Mutating an antibody Fv against a bacterial protein adenylyltransferase

The surface this antibody comes to cover is mostly helical, rich in arginine, and bordered by loops. It belongs to a protein adenylyltransferase from Enterobacterales, possibly a single domain of it. All structures and binding outcomes here are predictions, with no affinity measurements behind them.

Target: MKRPILECHKALFGHIYDWAGEYRNHPVVVGDKERPTMEHNEVKKSLKACLRGCTKKELSKINSKAELVHKLTTLHAEIAWIHPFQDGNGRSIRLFLQIVATTMGYEFDMEKLDGDVRNKRAYHYAVRRAIHDSNRNLIALISRAIKEL

Starting Fv: VH: QVQLLESGGKLVKPGGSLRLSCAASGFTFSSYDMIWIRQAPGKGLEWISYISSSGSTIIYADSLMGRFTISRDNAKNSLYLQMNSLRTEDTAVYYCARDDDGPGGRRYDEYGYSHWGQGTLVTVSS VL: DIVMTQSPLSLPVTPGEPASISCRSSQSLYEPGIPPFLEWYLQKPGQSPQLLIYLASLRASGVPDRFSGSGSGTDFTLKISRVEAEDAGVYYCMQLYKNPGTFGGGTKVEIK

Here is the predicted structure of the unmutated complex.
């Protein structure tokens, strides 16, 4: 409930990292080109703002698969941009979205996002585009990955 | 700088075995998928094998018919290709390459194989 | 396996003139929501291959603007707007839309 993405990270990494379930408190760069991430001082505030859209009241406004797909897509792109953890961001985001989908009566099949090399490449492309210019690819991928229970 | 260096290519008789190595430096090797690609003398490129960053996913071209095994040792920053039951048609320069799709997820323009070694020659002849 | 067929096999070009290389796949590389995993490589004499184009149309870092890629489905094209002497070599297309990856047979560009 409170801080659900932190709970996901803790559940996934609690036996591996002593910092599991904690926001990073320092700058993190990604990849071999040392790309910057969000300033660490903005992470908590930005994530809190992002997650206001995931309250029980806000989720109850969703009335179709298409609206849920758009919500999940937006959450994925925003949290990926924030990059709240030192490591384990991708798996934490996916687990969180899976929980949201389940709460809404949908199954989210993660194998359709990263179950083979082609799907993994397409998924990484879709997330990167959704951060920077267009969420059309990610909408298509998430739409195919979820179905009503 | 990203560097890949193949080694182990030599002359081997048909039916023999050989292990190729690819030493990686200048990047976090354990975060990247790796590829072997070969080129017979005077011929085109042939994609032959892939291994994911963790080693959990492995793909071979059908032409290998189960004779080759790709592996990696992330502690040693090394990629390997074990080649068994070698045939004359396996004569080629063998390249290792890095899949540019890596960690981070912040840029959509990092795909393809931008980093190749210089290759190591394997000759299969009696 | 997806077969990639290139044409022409050999392409002599006068410096300053345009060049166009075709690559056709034995099955479509199109699926909604999936980007086209189609790449172009140049192998200059005595060198390892270098990436020119990825995702069918995007130039790799450091690749001059004279190179452009286009196409979708089964038909893909690499164009060089004004060929330079340094562009000589063998050009390959490659797909990784379905496993295993496969290269085209190559197109040798020669400068006259």
């Amino acid at each position: 409930m409170k801080r659900p993405i932190l709970e996901c990270h803790k559940a996934l990494f609690g036996h591996i990292y002593d910092w599991a379930g904690e926001y990073r408190n320092h700058p993190v760069v990604v990849g071999d080109k040392e790309r910057p991430t969000m300033e660490h001082n903005e992470v908590k505030k930005s994530l809190k703002a992002c997650l206001r859209g995931c309250t029980k009241k806000e989720l109850s406004k969703i009335n179709s698969k298409a609206e849920l797909v758009h919500k999940l897509t937006t959450l994925h792109a925003e949290i990926a941009w924030i990059h709240p953890f030192q490591d384990g961001n991708g798996r934490s985001i996916r687990l969180f979205l899976q929980i949201v989908a389940t709460t809404m009566g949908y199954e989210f099949d993660m194998e359709k996002l990263d179950g083979d090399v082609r799907n993994k490449r397409a998924y990484h492309y879709a997330v990167r585009r959704a951060i920077h210019d267009s969420n059309r690819n990610l909408i298509a991928l998430i739409s195919r990955a979820i179905k009503e229970l | 700088q990203v560097q890949l260096l193949e080694s182990g290519g030599k002359l081997v008789k048909p039916g023999g075995s050989l292990r190729l190595s690819c030493a990686a430096s200048g990047f976090t090797f354990s975060s990247y998928d790796m590829i072997w690609i070969r080129q017979a003398p005077g011929k085109g490129l042939e994609w032959i094998s892939y291994i994911s960053s963790s080693g959990s996913t492995i793909i071979y071209a059908d032409s290998l018919m189960g004779r080759f095994t790709i592996s990696r040792d992330n502690a040693k920053n090394s990629l390997y290709l074990q080649m068994n039951s070698l045939r004359t048609e396996d004569t080629a320069v063998y390249y290792c390459a890095r899949d540019d799709d890596g960690p981070g997820g912040r840029r959509y323009d990092e795909y393809g194989y931008s980093h190749w070694g210089q290759g190591t020659l394997v000759t299969v002849s009696s | 396996d997806i077969v990639m067929t290139q044409s022409p096999l050999s392409l002599p070009v006068t410096p300053g003139e345009p060049a166009s290389i075709s690559c056709r796949s034995s099955q479509s590389l199109y699926e909604p929501g999936i980007p086209p995993f189609l790449e172009w490589y140049l192998q200059k004499p005595g060198q390892s291959p270098q990436l020119l184009i990825y995702l069918a149309s995007l130039r790799a870092s450091g690749v001059p603007d004279r190179f452009s890629g286009s196409g979708s489905g089964t038909d893909f094209t690499l164009k060089i707007s004004r060929v330079e002497a340094e562009d000589a070599g063998v050009y390959y297309c490659m797909q990784l839309y379905k496993n295993p990856g496969t290269f085209g047979g190559g197109t040798k560009v020669e400068i006259k």

HC and LC mark the antibody's heavy and light chains, each numbered sequentially; other residues belong to the target. Each mutant is compared with the parent sequence, the best design so far. The starting Fv has no reliably modelled position on the target.

LC G33F, in CDR-L1, is predicted to strengthen binding and becomes the parent sequence. The phenylalanine rests against target N137 and A140, and its backbone hydrogen-bonds to N137. The ring plausibly gives the loop a foothold on this helix, although there is no dependable earlier pose for comparison.

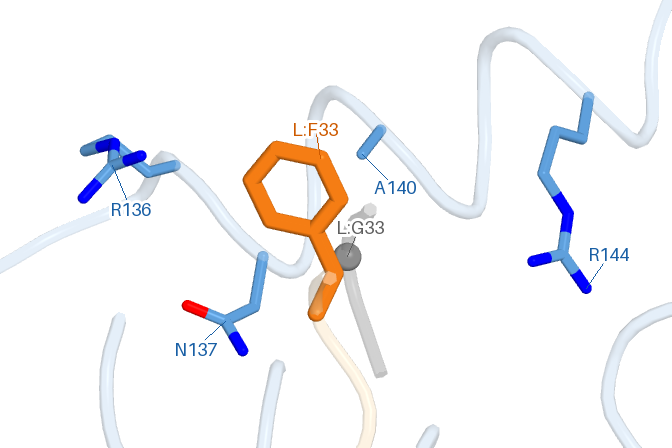
LC G33F near target R136, N137, A140 and R144, with the old side chain gray, the new one orange and the target's residues blue. Dashes in these pictures mark polar contacts in a single prediction; the discussion ignores those that don't recur across predictions.

HC S54D/G104L is also predicted to strengthen binding, and both mutations are kept. In CDR-H3, glycine only grazed target V30, whereas leucine packs against Y123, H124 and V127 and hydrogen-bonds to H83 through its backbone. The CDR-H2 aspartate merely brushes R91. Burying leucine is the likelier explanation, but the pair is not separated.

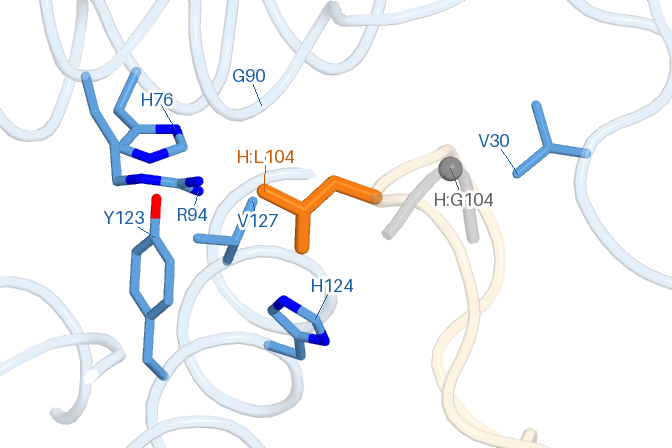
HC G104L with target V30, Y123, H124 and V127.

With LC N99S, in CDR-L3, predicted binding strengthens, and the serine is carried forward. Both side chains lie at the fringe of target D116 and V117, with serine also near R118. Elsewhere, HC D100 is no longer close to the like-charged target D32, but the local contacts do not explain the gain.

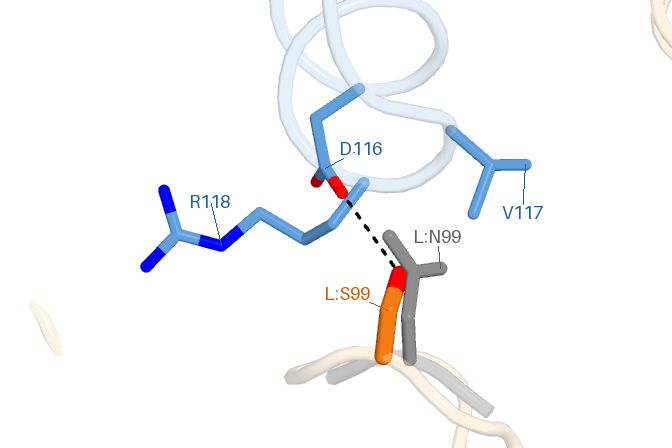
LC N99S beside target D116, V117 and R118.

HC Y32F leaves predicted binding essentially unchanged, so the tyrosine stays. This CDR-H1 residue only skims target G31 and D32, and phenylalanine makes no lasting contact. In this parent sequence, the hydroxyl appears to contribute little.

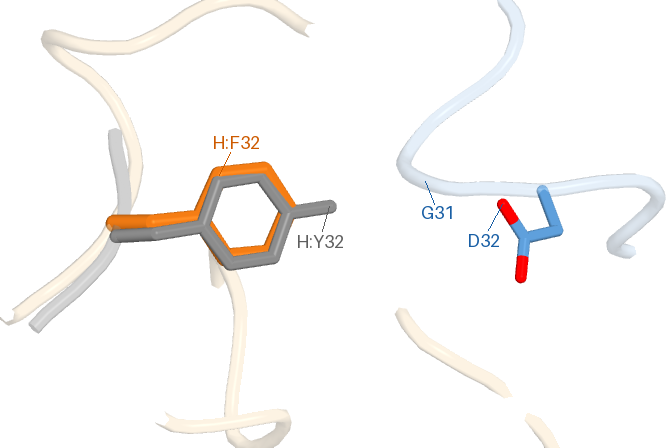
HC Y32F near target G31 and D32.

The reversion LC F33G is predicted to weaken binding and is dropped. Glycine keeps the backbone hydrogen bond to target N137 but loses the packing against R136, N137 and A140. Because the hydrogen bond survives, the ring itself probably supplies the benefit.

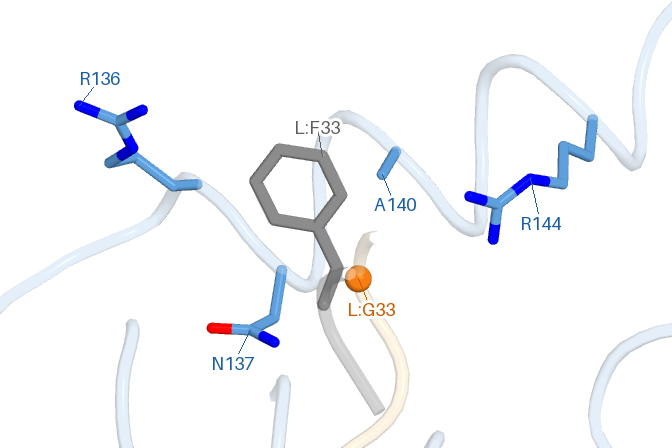
LC F33G with target R136, N137 and A140.

HC R106S/R107K, in CDR-H3, is predicted to strengthen binding and becomes the parent sequence. HC R106 reached target P36, T37, W81 and H132; serine instead sits against V30. HC K107 packs on H132 and forms a backbone hydrogen bond to R129, where arginine made only glancing contacts. Less bulk and positive charge may help the loop settle beside an arginine-rich helix, though neither mutation is tested alone.

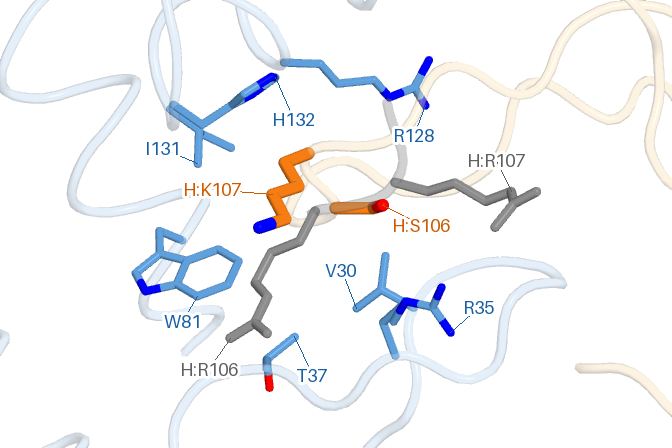
HC R106S/R107K among target V30, T37, W81, R128 and H132.

For HC P103F, the prediction is much weaker binding, and proline is retained. Proline scarcely reaches target V30 and R128, while phenylalanine packs against H76, G90, Y123, H124 and V127. However, HC L104 loses H124 and V127 and moves onto A80 and H83. The ring seems to compete with its neighbour for one site, and losing proline may also loosen the loop.

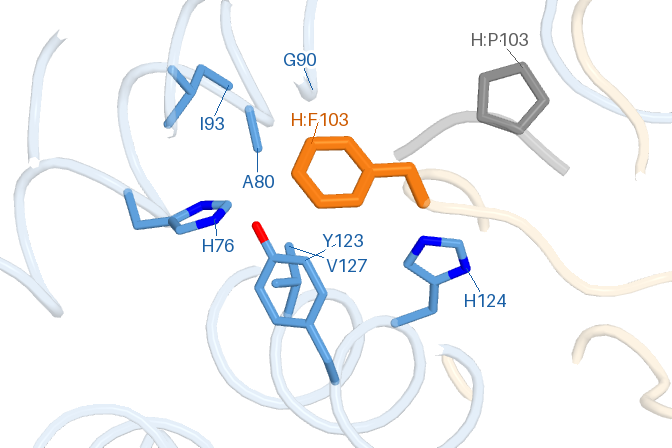
HC P103F with target H76, G90, Y123, H124 and V127.

LC L96M makes no appreciable difference to predicted binding and is not kept. Methionine covers target V117 and R121 just as leucine does, suggesting that either nonpolar side chain serves at this CDR-L3 position.

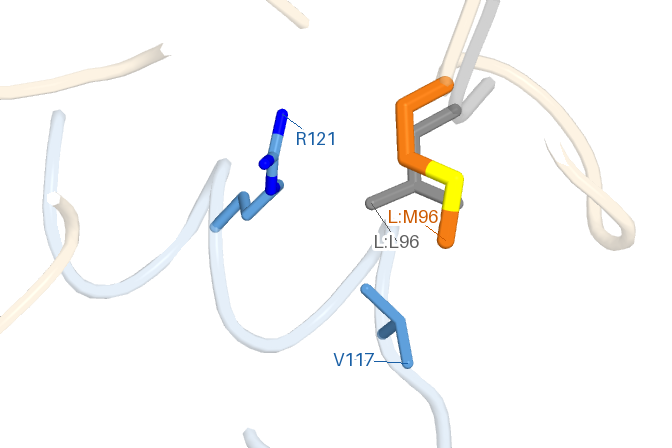
LC L96M against target V117 and R121.

HC L104G/S106R is predicted to weaken binding, so the parent sequence stands. Glycine gives up the packing on target Y123, H124 and V127, while arginine lies against V30 and E34. A salt bridge between HC D54 and target R91 also disappears. The vacated hydrophobic site is a plausible cause, but the arginine may share the blame.

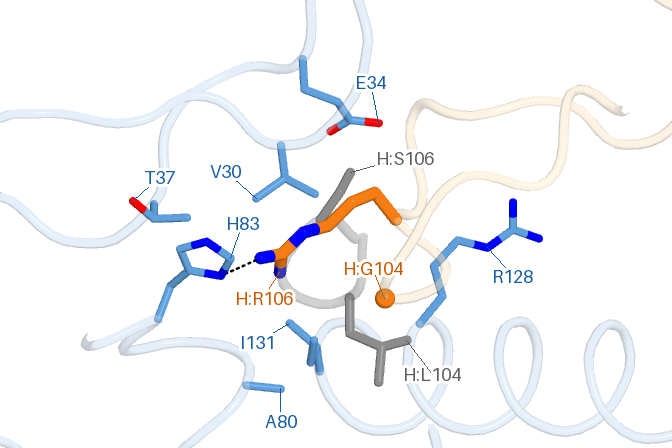
HC L104G/S106R near target V30, E34, H83 and R128.

HC G102Y/Y108W/Y111G, all in CDR-H3, is predicted to weaken binding sharply and is discarded. HC Y111 packed against target R121 and Y125 and hydrogen-bonded to their backbones and to R128; glycine retains almost none of this. HC Y102 trades a backbone hydrogen bond to R128 for packing on V30 and G31, while HC W108 still rests on R35. Losing HC Y111 looks costliest, though it is not isolated.

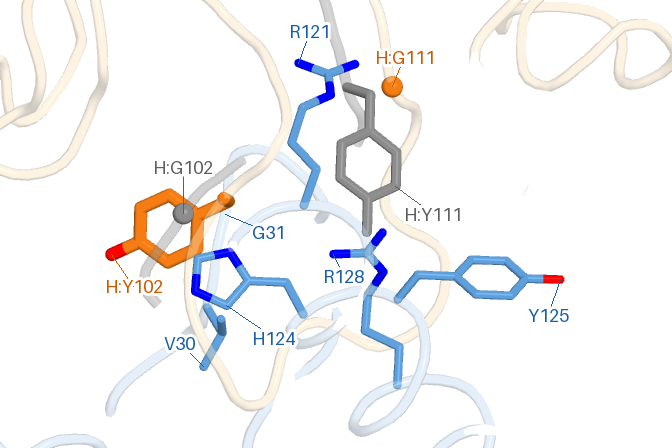
HC G102Y/Y111G with target V30, G31, R121, Y125 and R128.

Combining HC D99E/G102L with LC Y97H is predicted to strengthen binding, and all three enter the parent sequence. Glutamate preserves the salt bridge to target R121. HC L102 keeps the backbone hydrogen bond to R128 and adds one to H124, and LC H97 gains one to R118. HC Y32 now hydrogen-bonds to target D32. With so many new bonds involving backbone, the benefit may lie in better seating of the loops.

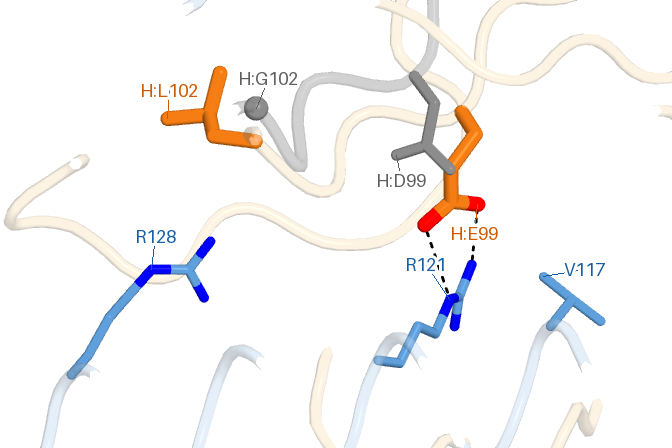
HC D99E/G102L near target V117, R121 and R128.

Predicted binding stays about level with HC D33P/S53T/L102I, which is set aside. Proline removes a CDR-H1 salt bridge to target K120, position 53 remains out of contact, and isoleucine exchanges backbone bonds to H124 and R128 for packing on G31. The pose shifts and HC D101 loses its salt bridge to R128, but new contacts, such as HC P103 on H124, may compensate.

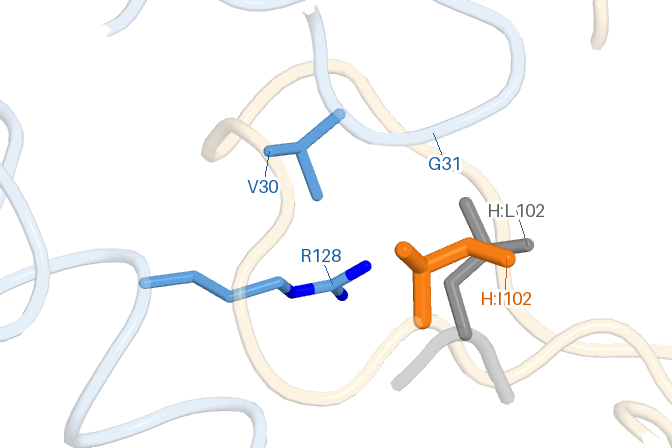
HC L102I beside target V30, G31 and R128.

HC D101N with LC L96Q is predicted to weaken binding, and neither is adopted. Asparagine still packs on target R121 and H124 but cannot form the salt bridge to R128. Glutamine keeps R121 and loses V117. Lost charge pairing and lost nonpolar packing could each contribute.

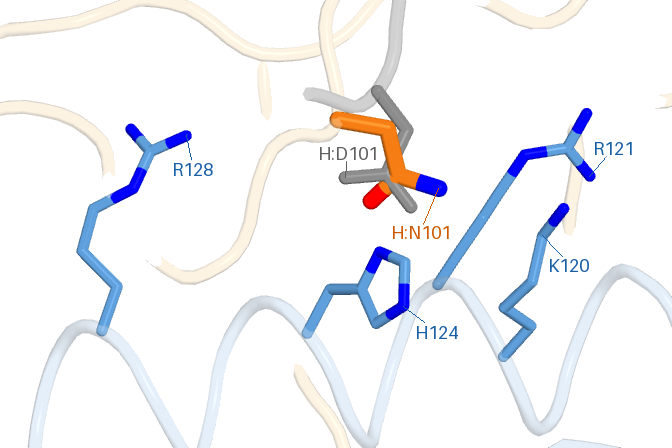
HC D101N with target K120, R121, H124 and R128.

HC Y32L/R98Y with LC L96R is predicted to weaken binding greatly and is rejected. HC L32 loses contact with target G31 and D32, and HC Y98 replaces the salt bridge to D32 with a hydrogen bond and packing. LC R96 leaves V117 and places a positive charge beside R121. The pose shifts, possibly through this repulsion and the lost salt bridge together.

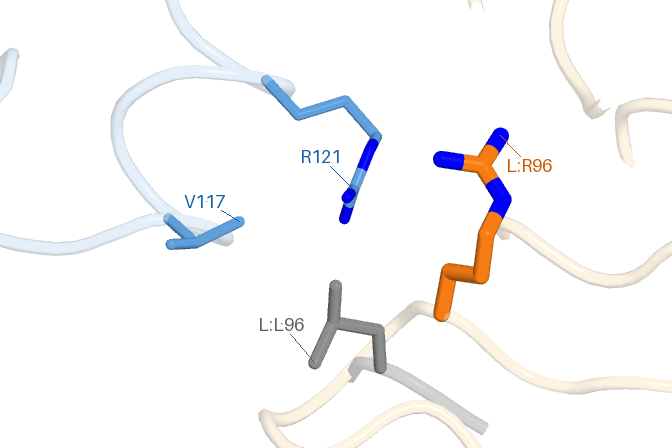
LC L96R near target V117 and R121.

The best design overall carries HC S54D/D99E/G102L/G104L/R106S/R107K and LC G33F/Y97H/N99S. It has a confidently modelled interface and is predicted to bind far better than the start.

Final Fv: VH: QVQLLESGGKLVKPGGSLRLSCAASGFTFSSYDMIWIRQAPGKGLEWISYISSDGSTIIYADSLMGRFTISRDNAKNSLYLQMNSLRTEDTAVYYCAREDDLPLGSKYDEYGYSHWGQGTLVTVSS VL: DIVMTQSPLSLPVTPGEPASISCRSSQSLYEPFIPPFLEWYLQKPGQSPQLLIYLASLRASGVPDRFSGSGSGTDFTLKISRVEAEDAGVYYCMQLHKSPGTFGGGTKVEIK

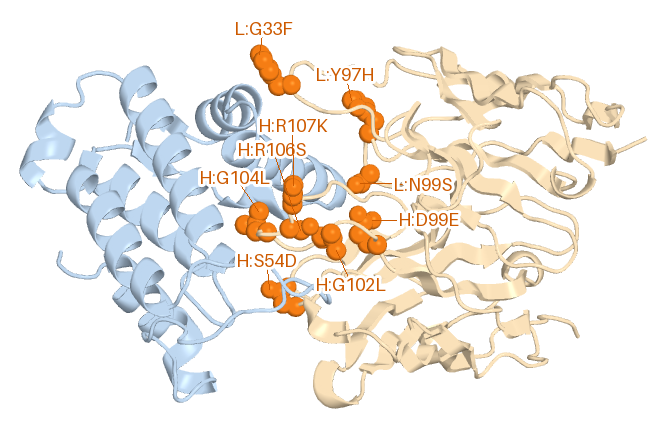
The final complex, with the target pale blue, the binder pale orange and side chains that differ from the start as orange spheres.

The predictions favor nonpolar anchors surrounded by charge pairs. The best-supported anchor is an aromatic ring at LC 33, against target R136, N137 and A140. Evidence from combined mutations also favors leucine at HC 104 against Y123, H124 and V127, and tyrosine at HC 111 against R121 and Y125. Leucine or methionine at LC 96 suits V117.

Acidic side chains meet the target's arginines: HC E99 and LC E39 pair with R121, HC D101 with R128, HC D109 with R128 and R129, and LC E31 with R118 and R144, though none is tested alone. Target D32 instead takes HC R98 and hydrogen bonds from HC Y32. The predictions argue against reducing the anchors to glycine, crowding HC L104 with a ring at HC 103, and, less certainly, putting a polar or positive side chain at LC 96.